The surface this binder covers is built from the sides of target helices and the loops beside them, where leucines lie among basic side chains and a few acidic ones. It belongs to a bacterial protein annotated as a putative phage metallopeptidase domain-containing protein.

Target sequence: MAKLKSQRLEWEKAEDITHSLREILLKLDLPHIDPYRIFCFRTQGSKSRSYARIWSFPKIFQTALNIKPAYVIEVLSRHFDKLDHDSKKKVLIHELLHIPKNFSGALLPHRSRSRHLGKLADKLFKEYKKISNS

The binder is a helical miniprotein of 93 residues, starting from this sequence: GIDELVEELRQLRLLLIFDDLNHEEMRRNQERQIELIKEIMKKLKKLKDQEKKKRVKRILRVTARVMKFFAEENGGFDERLEEVESLLEEIYQ

Folding the sequences together gives this model.
């Protein structure tokens, strides 16, 4: 349950987000992403204006802990939960596009020489909707 | 077979998205993707398994959409973009 202190960060496992990501990955055919190595949380109490974040898992931590690459995606309850269903899917597609081809625990920047992740996410969301309506 | 062609297509799409290809590399990548999509579509006409047909068409649609995005963002207005748009329309049929 949410706590009365809105300034302290609280995380809870978000199974609804996990299920949404798995559906997105199937429909958009993103085979480099392992859905069982993405851990989803809902964050209460964040002051951030963001809807969601994806967290990297640096190689040195993987080595130190002897753990395979993984990612955490968190949705920031304050703003994310108010979005309609389409907007929630668009946000999640955007976070997934930060995951590199080699699933290394690193994250891609929003822009590169040849790519703007936000624009690509918008185009893929339109295709996701077409697939979902079929 | 069709599965090997689809896997090659997927790898080319991942390269296009993630490897920050220069214009020449992107052109060659997209030309190969177009060739593969056409070959896969020929094989789909003969495929009787309707569920597999649907899955492969979904893959083709996502792939063509990504190609269109990169053609628009990285050179925009050449014959390749028109070819990709025409191919995308054919895939939706």

It meets the target mainly through helix 1, the loop that follows, and helix 3. All structures and outcomes described here come from computation, not from experiment. Each mutant is made from, and compared with, the working design, meaning the best sequence so far. Changed residues always belong to the binder, and the partners they touch belong to the target.

## Mutant 1: D20Y

Asp20, in the loop after helix 1, hydrogen-bonds to the target's Ser112, Arg113 and Ser114. Replacing it with tyrosine is predicted to be severely damaging. The mutant cannot be placed reliably on the target, perhaps because a bulky ring cannot reproduce the close polar contacts of a short carboxylate.

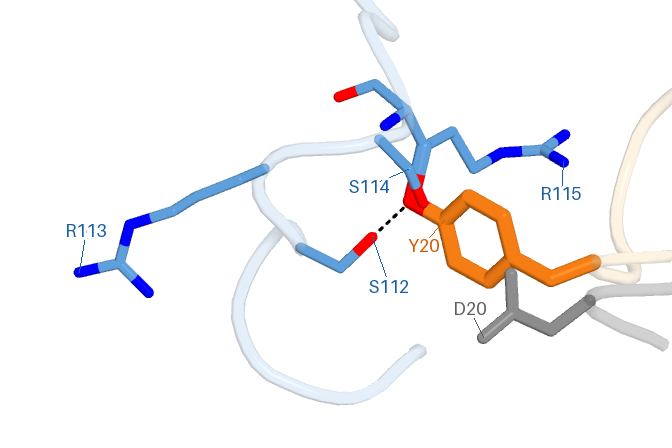
D20Y, with the old side chain in gray, the new one in orange, and target residues Ser112, Arg113, Ser114 and Arg115 in blue. These views use one predicted model apiece and draw its polar contacts as dashes; the text counts only contacts that most of the models share.

## Mutant 2: I17L

Ile17 of helix 1, whose backbone hydrogen-bonds to the target's Arg115, becomes leucine. This change is predicted to be highly damaging. Leu17 keeps the bond and reaches Leu120, but the binder's Asp20 loses its packing against Arg113 and its bond to the Ser114 backbone. Moving the side-chain branch may unsettle the neighbouring loop.

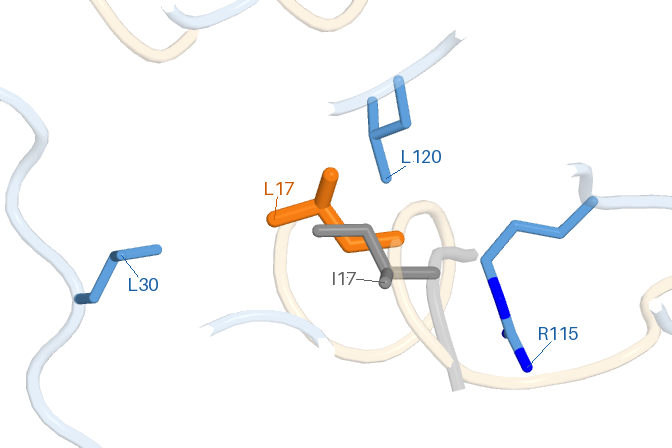
I17L beside target residues Leu30, Arg115 and Leu120.

## Mutant 3: F18Y

Phe18 of helix 1 lies among the target's His32, Pro100, Lys101 and Leu108. Adding a hydroxyl to its ring is predicted to be advantageous, and F18Y enters the working design. Tyr18 still rests against His32, Lys101 and Leu108, and now hydrogen-bonds to His32 and the backbone of Leu97 and Ile99. Some contacts shift elsewhere, but the likely gain comes from satisfying polar groups that phenylalanine cannot.

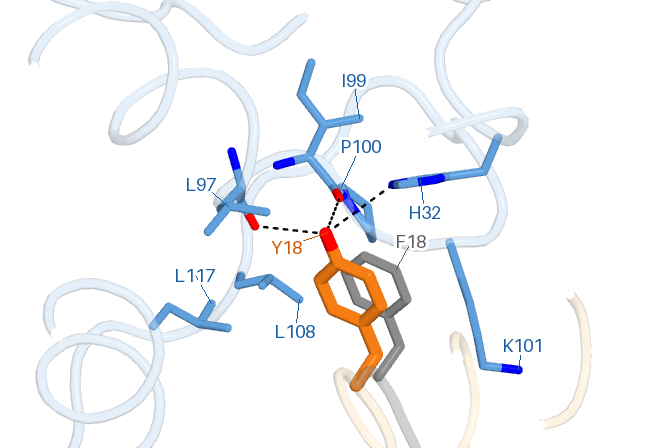
F18Y among target residues including His32, Leu97, Ile99, Lys101 and Leu108.

## Mutant 4: Y92T

Tyr92 of helix 4 leans on the target's Glu127 and hydrogen-bonds to it. Threonine in its place is predicted to be damaging. Thr92 makes no lasting contact with the target. It has a hydroxyl too, but is probably too short to deliver it.

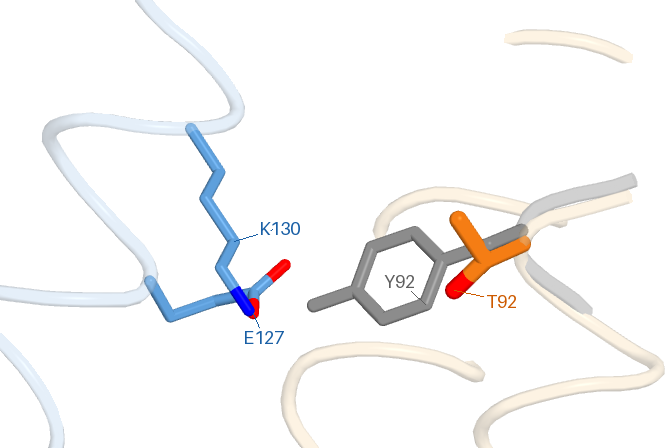
Y92T with target residues Glu127 and Lys130.

## Mutant 5: I17W/E73D

Tryptophan replaces Ile17, which now touches the target's Leu120, and aspartate replaces Glu73 of helix 3, which touches His116. Together they are predicted to be very damaging, and no dependable arrangement of the complex emerges. The large indole may crowd the interface, though its effect cannot be separated from that of the shorter acid.

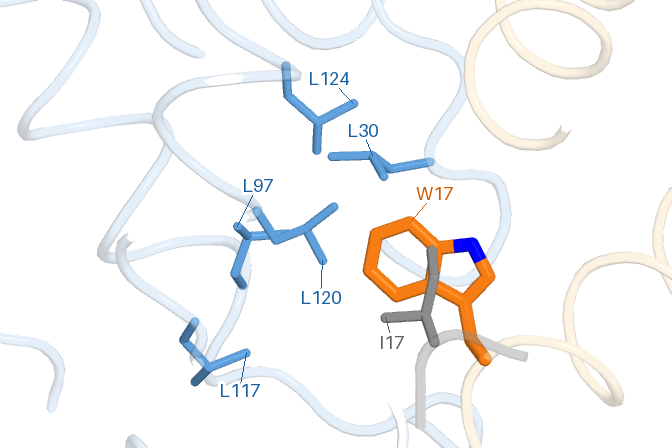
I17W among target residues Leu30, Leu97, Leu117, Leu120 and Leu124.

## Mutant 6: Y92R

Here arginine replaces Tyr92, the ring that lies against and bonds to the target's Glu127. The exchange is predicted to be strongly damaging, and the binder's position becomes uncertain. Arginine could in principle pair with the glutamate, so the result suggests that opposite charge is no substitute for the shape of tyrosine.

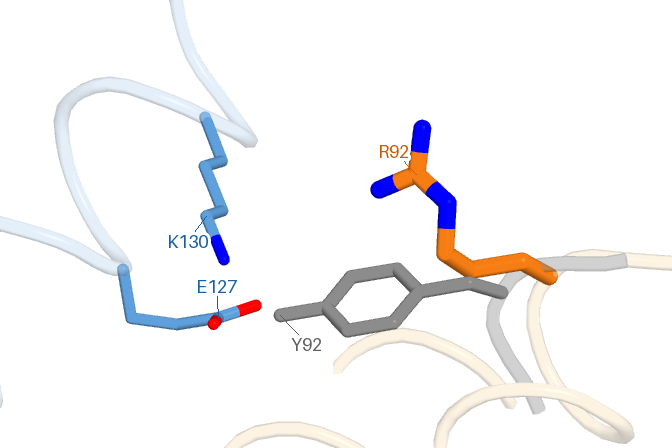
Y92R laid onto the earlier design's pose, near target residues Glu127 and Lys130.

## Mutant 7: I59E/R65I

In helix 3, Ile59 rests against the target's Asp29, while Arg65 forms a salt bridge with Glu127 close to the like charge of Lys130. Changing them to glutamate and isoleucine is predicted to be severely damaging. The model settles on no clear binding mode. Repulsion between the new Glu59 and the target's Asp29 is plausible, but neither change is tested alone.

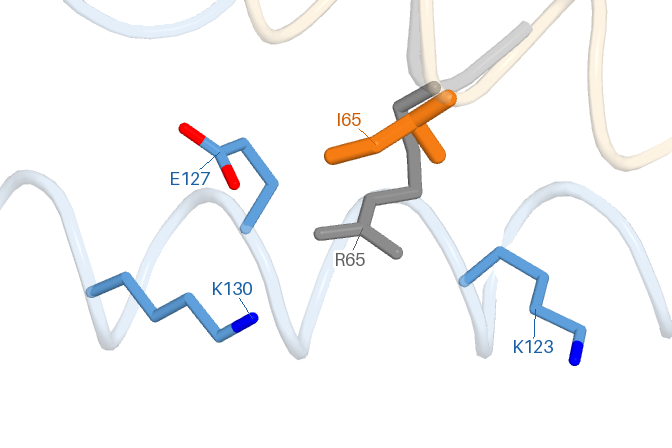
R65I with target residues Lys123, Glu127 and Lys130.

## Mutant 8: L15S

Leu15 of helix 1 only grazes the target's Lys101. Serine is predicted to be tolerated, with no real gain, so leucine stays for now. Ser15 is just as loosely associated with the lysine, which suggests that the leucine's hydrophobic bulk adds little.

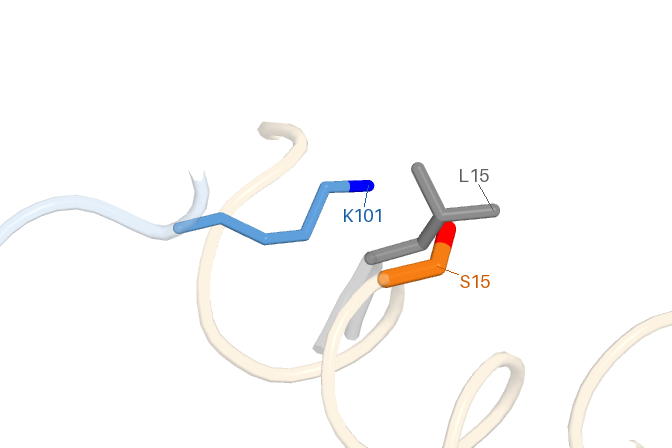
L15S beside target residue Lys101.

## Mutant 9: R61S

Arg61 of helix 3, a salt-bridge partner of the target's Glu127, is cut back to serine. The change is predicted to be advantageous and is carried forward. Ser61 hydrogen-bonds to the same glutamate, and the binder's Tyr92 gains contact with Lys130. A small residue may let the helices fit together better, outweighing the lost charge pair.

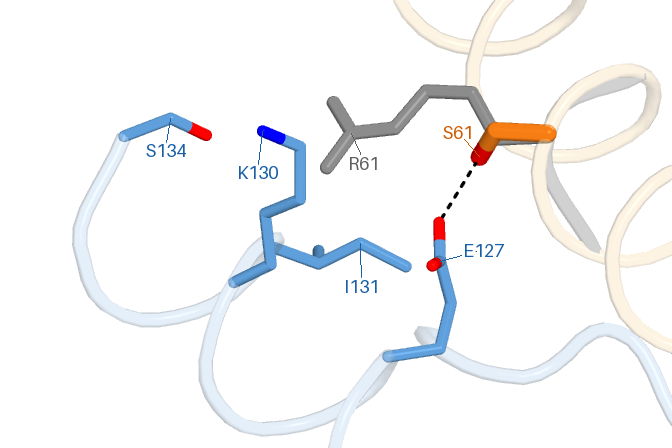
R61S with target residues Glu127, Lys130, Ile131 and Ser134.

## Mutant 10: D19Y/E72V

Loop residue Asp19 forms a salt bridge with the target's Lys101 and bonds through its backbone to Arg113, whereas Glu72 of helix 3 merely brushes Lys123. Tyrosine and valine at these positions are predicted to be highly damaging. No trustworthy complex results. Loss of the salt bridge is a reasonable suspect, although the valine may contribute.

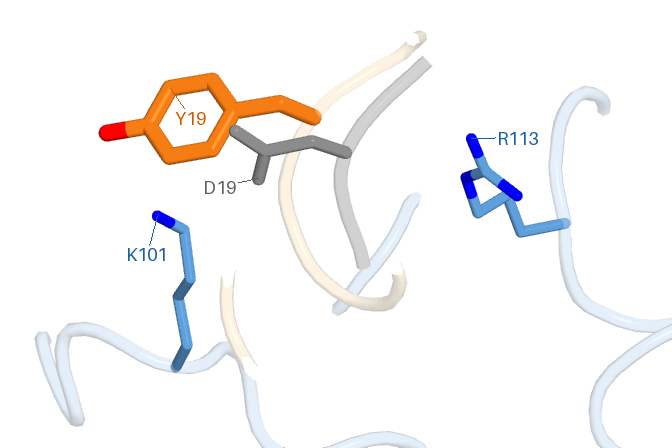
D19Y laid onto the earlier design's pose, near target residues Lys101 and Arg113.

## Mutant 11: R10K

Arg10 of helix 1 pairs with the target's Asp29. The swap to lysine is predicted to be neutral, and it is not retained. Lys10 preserves the salt bridge and lies against Asp29 and Pro31, so either long, positive side chain appears to serve.

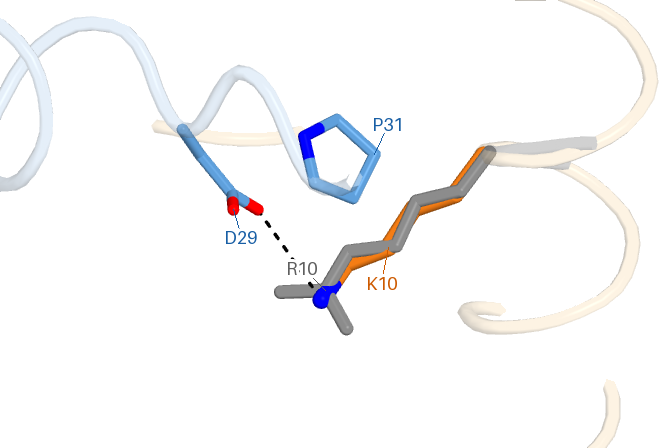
R10K with target residues Asp29 and Pro31.

## Mutant 12: V66L

Val66 of helix 3 lies just within reach of the target's Leu120 and Leu124. Enlarging it to leucine is predicted to be very damaging. Leu66 does press against both, but helix 1 loses the contacts of Leu14 with target Lys101, Ile17 with target Leu120, and Tyr18 with the target's Leu97 backbone. Other contacts form, yet the added bulk seems to cost more elsewhere than it gains locally.

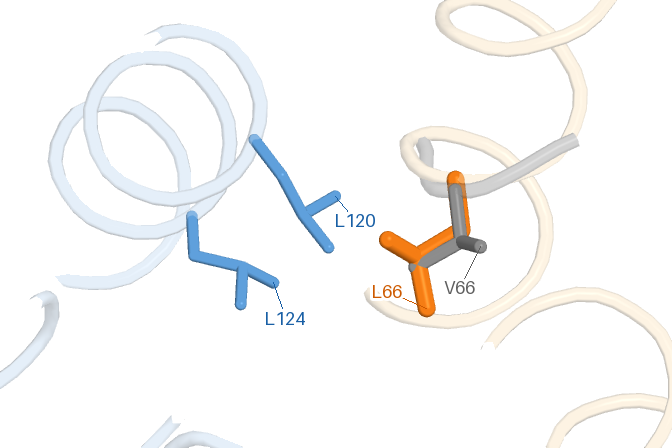
V66L facing target residues Leu120 and Leu124.

## Mutant 13: V62A

Val62 of helix 3 sits against the target's Leu28. Trimming it to alanine is predicted to be severely damaging, and leaves the binder without a well-defined placement. The missing methyl groups probably supply hydrophobic packing that helps seat this helix.

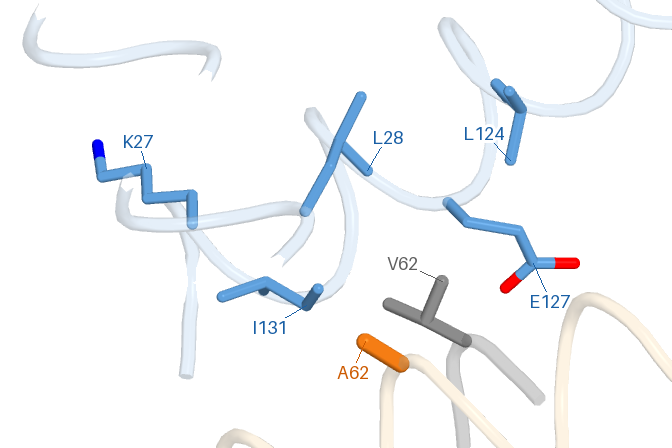
V62A among target residues Lys27, Leu28, Leu124, Glu127 and Ile131.

## Mutant 14: S61D/E73F

Ser61, hydrogen-bonded to the target's Glu127, becomes aspartate, and Glu73, now paired with Lys119, becomes phenylalanine. The combination is predicted to be strongly damaging. The modelled complex is too uncertain to read contacts from. One change puts an acid beside an acid and the other removes a salt bridge, so either could be responsible.

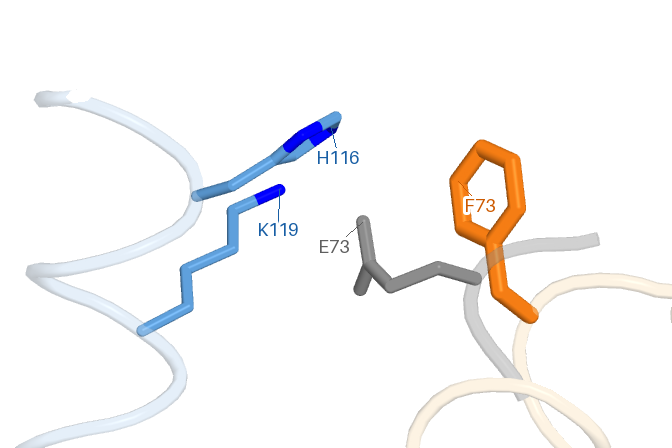
E73F laid onto the earlier design's pose, near target residues His116 and Lys119.

## Mutant 15: S61M

Methionine replaces Ser61, removing the hydroxyl that bonds to the target's Glu127. It is predicted to be highly damaging. Met61 hardly engages the glutamate, and the binder's Tyr18, Asp19 and Tyr92 lose hydrogen bonds to the Leu97 backbone, Arg113 and Glu127, respectively. A long side chain without arginine's compensating charge may disturb the fit of the whole binder.

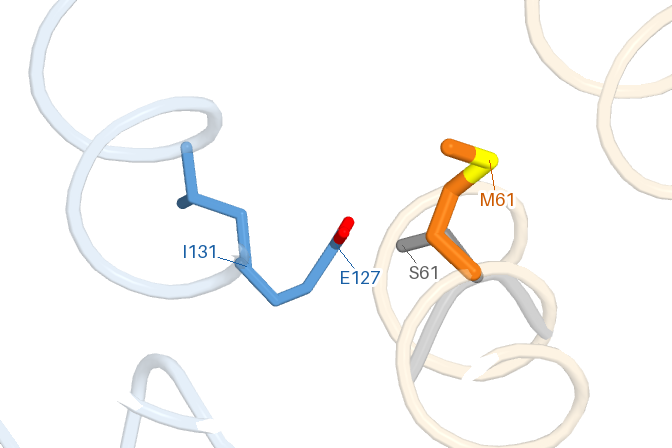
S61M with target residues Glu127 and Ile131.

## Mutant 16: L15N/R65V

Leu15, in glancing contact with the target's Lys101, becomes asparagine, and Arg65, salt-bridged to Glu127, becomes valine. The pair is predicted to be advantageous, and both join the working design. Asn15 hydrogen-bonds to Lys101, while Val65 nestles against Lys123 and Glu127, whose carbon stems offer nonpolar surface. The benefit could come from either change or both.

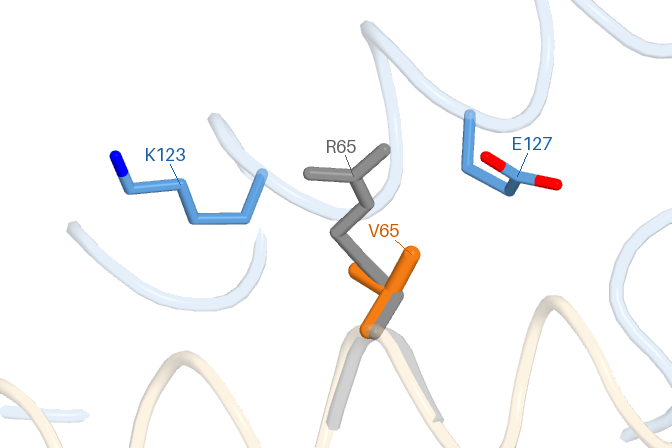
R65V with target residues Lys123 and Glu127.

## Mutant 17: N15D/S61A

Asn15 and Ser61 hydrogen-bond to the target's Lys101 and Glu127, respectively. Aspartate and alanine in their places are predicted to be tolerated, and the working design stays as it is. Asp15 forms a salt bridge with Lys101, while Ala61 scarcely reaches Glu127. A gain might offset a loss, or both changes might matter little.

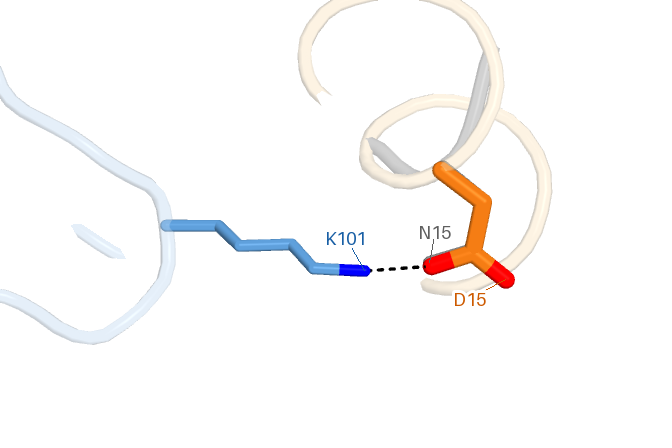
N15D beside target residue Lys101.

## Mutant 18: S61A

Alanine alone now replaces Ser61, the hydrogen-bond partner of the target's Glu127. The change is predicted to be essentially neutral and is not adopted. Ala61 makes only faint contact, suggesting that serine's value lies more in its small size than in its hydroxyl. By comparison, N15D in the previous mutant also seems to matter little.

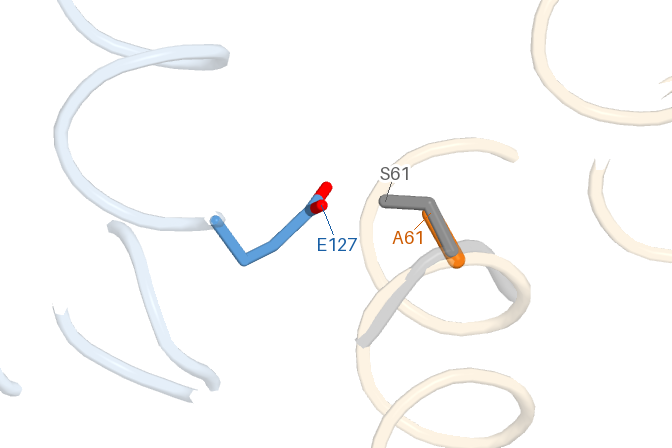
S61A beside target residue Glu127.

## Mutant 19: R10H/F69W

Arg10 pairs with the target's Asp29 and touches Pro31, and Phe69 of helix 3 covers His116, Lys119 and Leu120. Substituting histidine and tryptophan is predicted to be damaging. His10 trades the salt bridge for a hydrogen bond, while Trp69 adds contact with Lys123 and a bond to the His116 backbone. The lost charge pair may outweigh these additions, but the larger ring could also carry a cost.

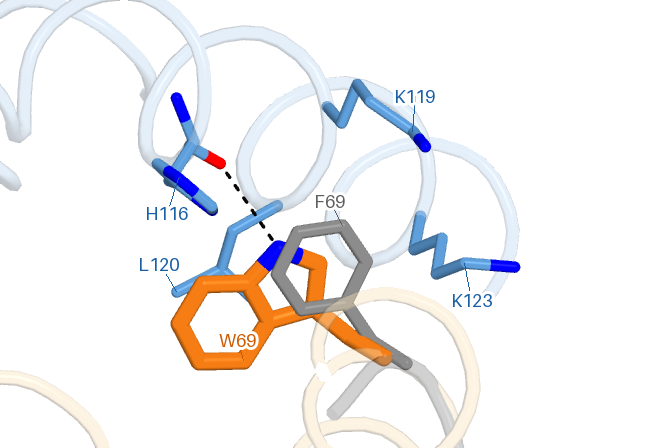
F69W among target residues His116, Lys119, Leu120 and Lys123.

## The resulting design and the target's preferences

The best design overall is mutant 16, which carries L15N/F18Y/R61S/R65V. It is predicted to bind far better than the starting sequence, and its interface is modelled with confidence.

Final sequence: GIDELVEELRQLRLNLIYDDLNHEEMRRNQERQIELIKEIMKKLKKLKDQEKKKRVKRILSVTAVVMKFFAEENGGFDERLEEVESLLEEIYQ

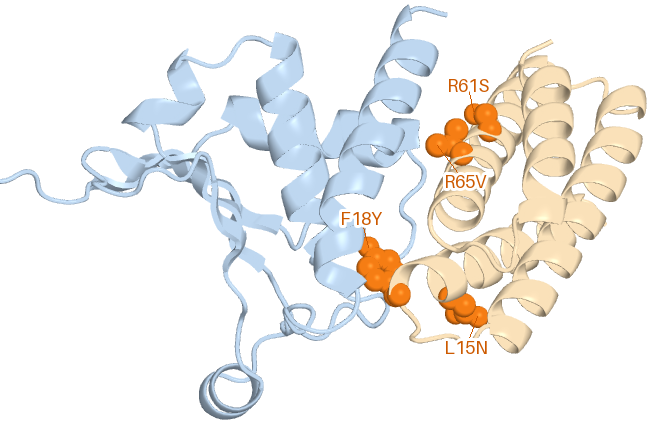
The whole final complex, with the target in pale blue, the binder in pale orange, and side chains that differ from the start as orange spheres.

On the binder's helix 1, the predictions favor tyrosine at 18, whose hydroxyl reaches the target's His32 and nearby backbone, and isoleucine at 17, where even leucine is disfavored. Position 10 suits arginine or lysine opposite the target's Asp29, while 15 accepts several side chains. In the following loop, the predictions favor keeping Asp20 and, on less direct evidence, Asp19.

On helices 3 and 4, they favor serine or alanine at 61, valine at 62 and 66, and tyrosine at 92 to reach the target's Glu127. Valine at 65 is supported in combination with asparagine at 15. The binder's Ile59, Phe69 and Glu73 are reasonable to keep, though they are changed only in double mutants.

The changes to avoid, by these predictions, are aromatic rings in place of the loop aspartates, added bulk at 61 or 66, a smaller residue at 62, and probably new acids facing the target's Asp29 or Glu127. This surface appears to reward side chains of fitting size and well-placed hydrogen bonds more than extra bulk or extra salt bridges.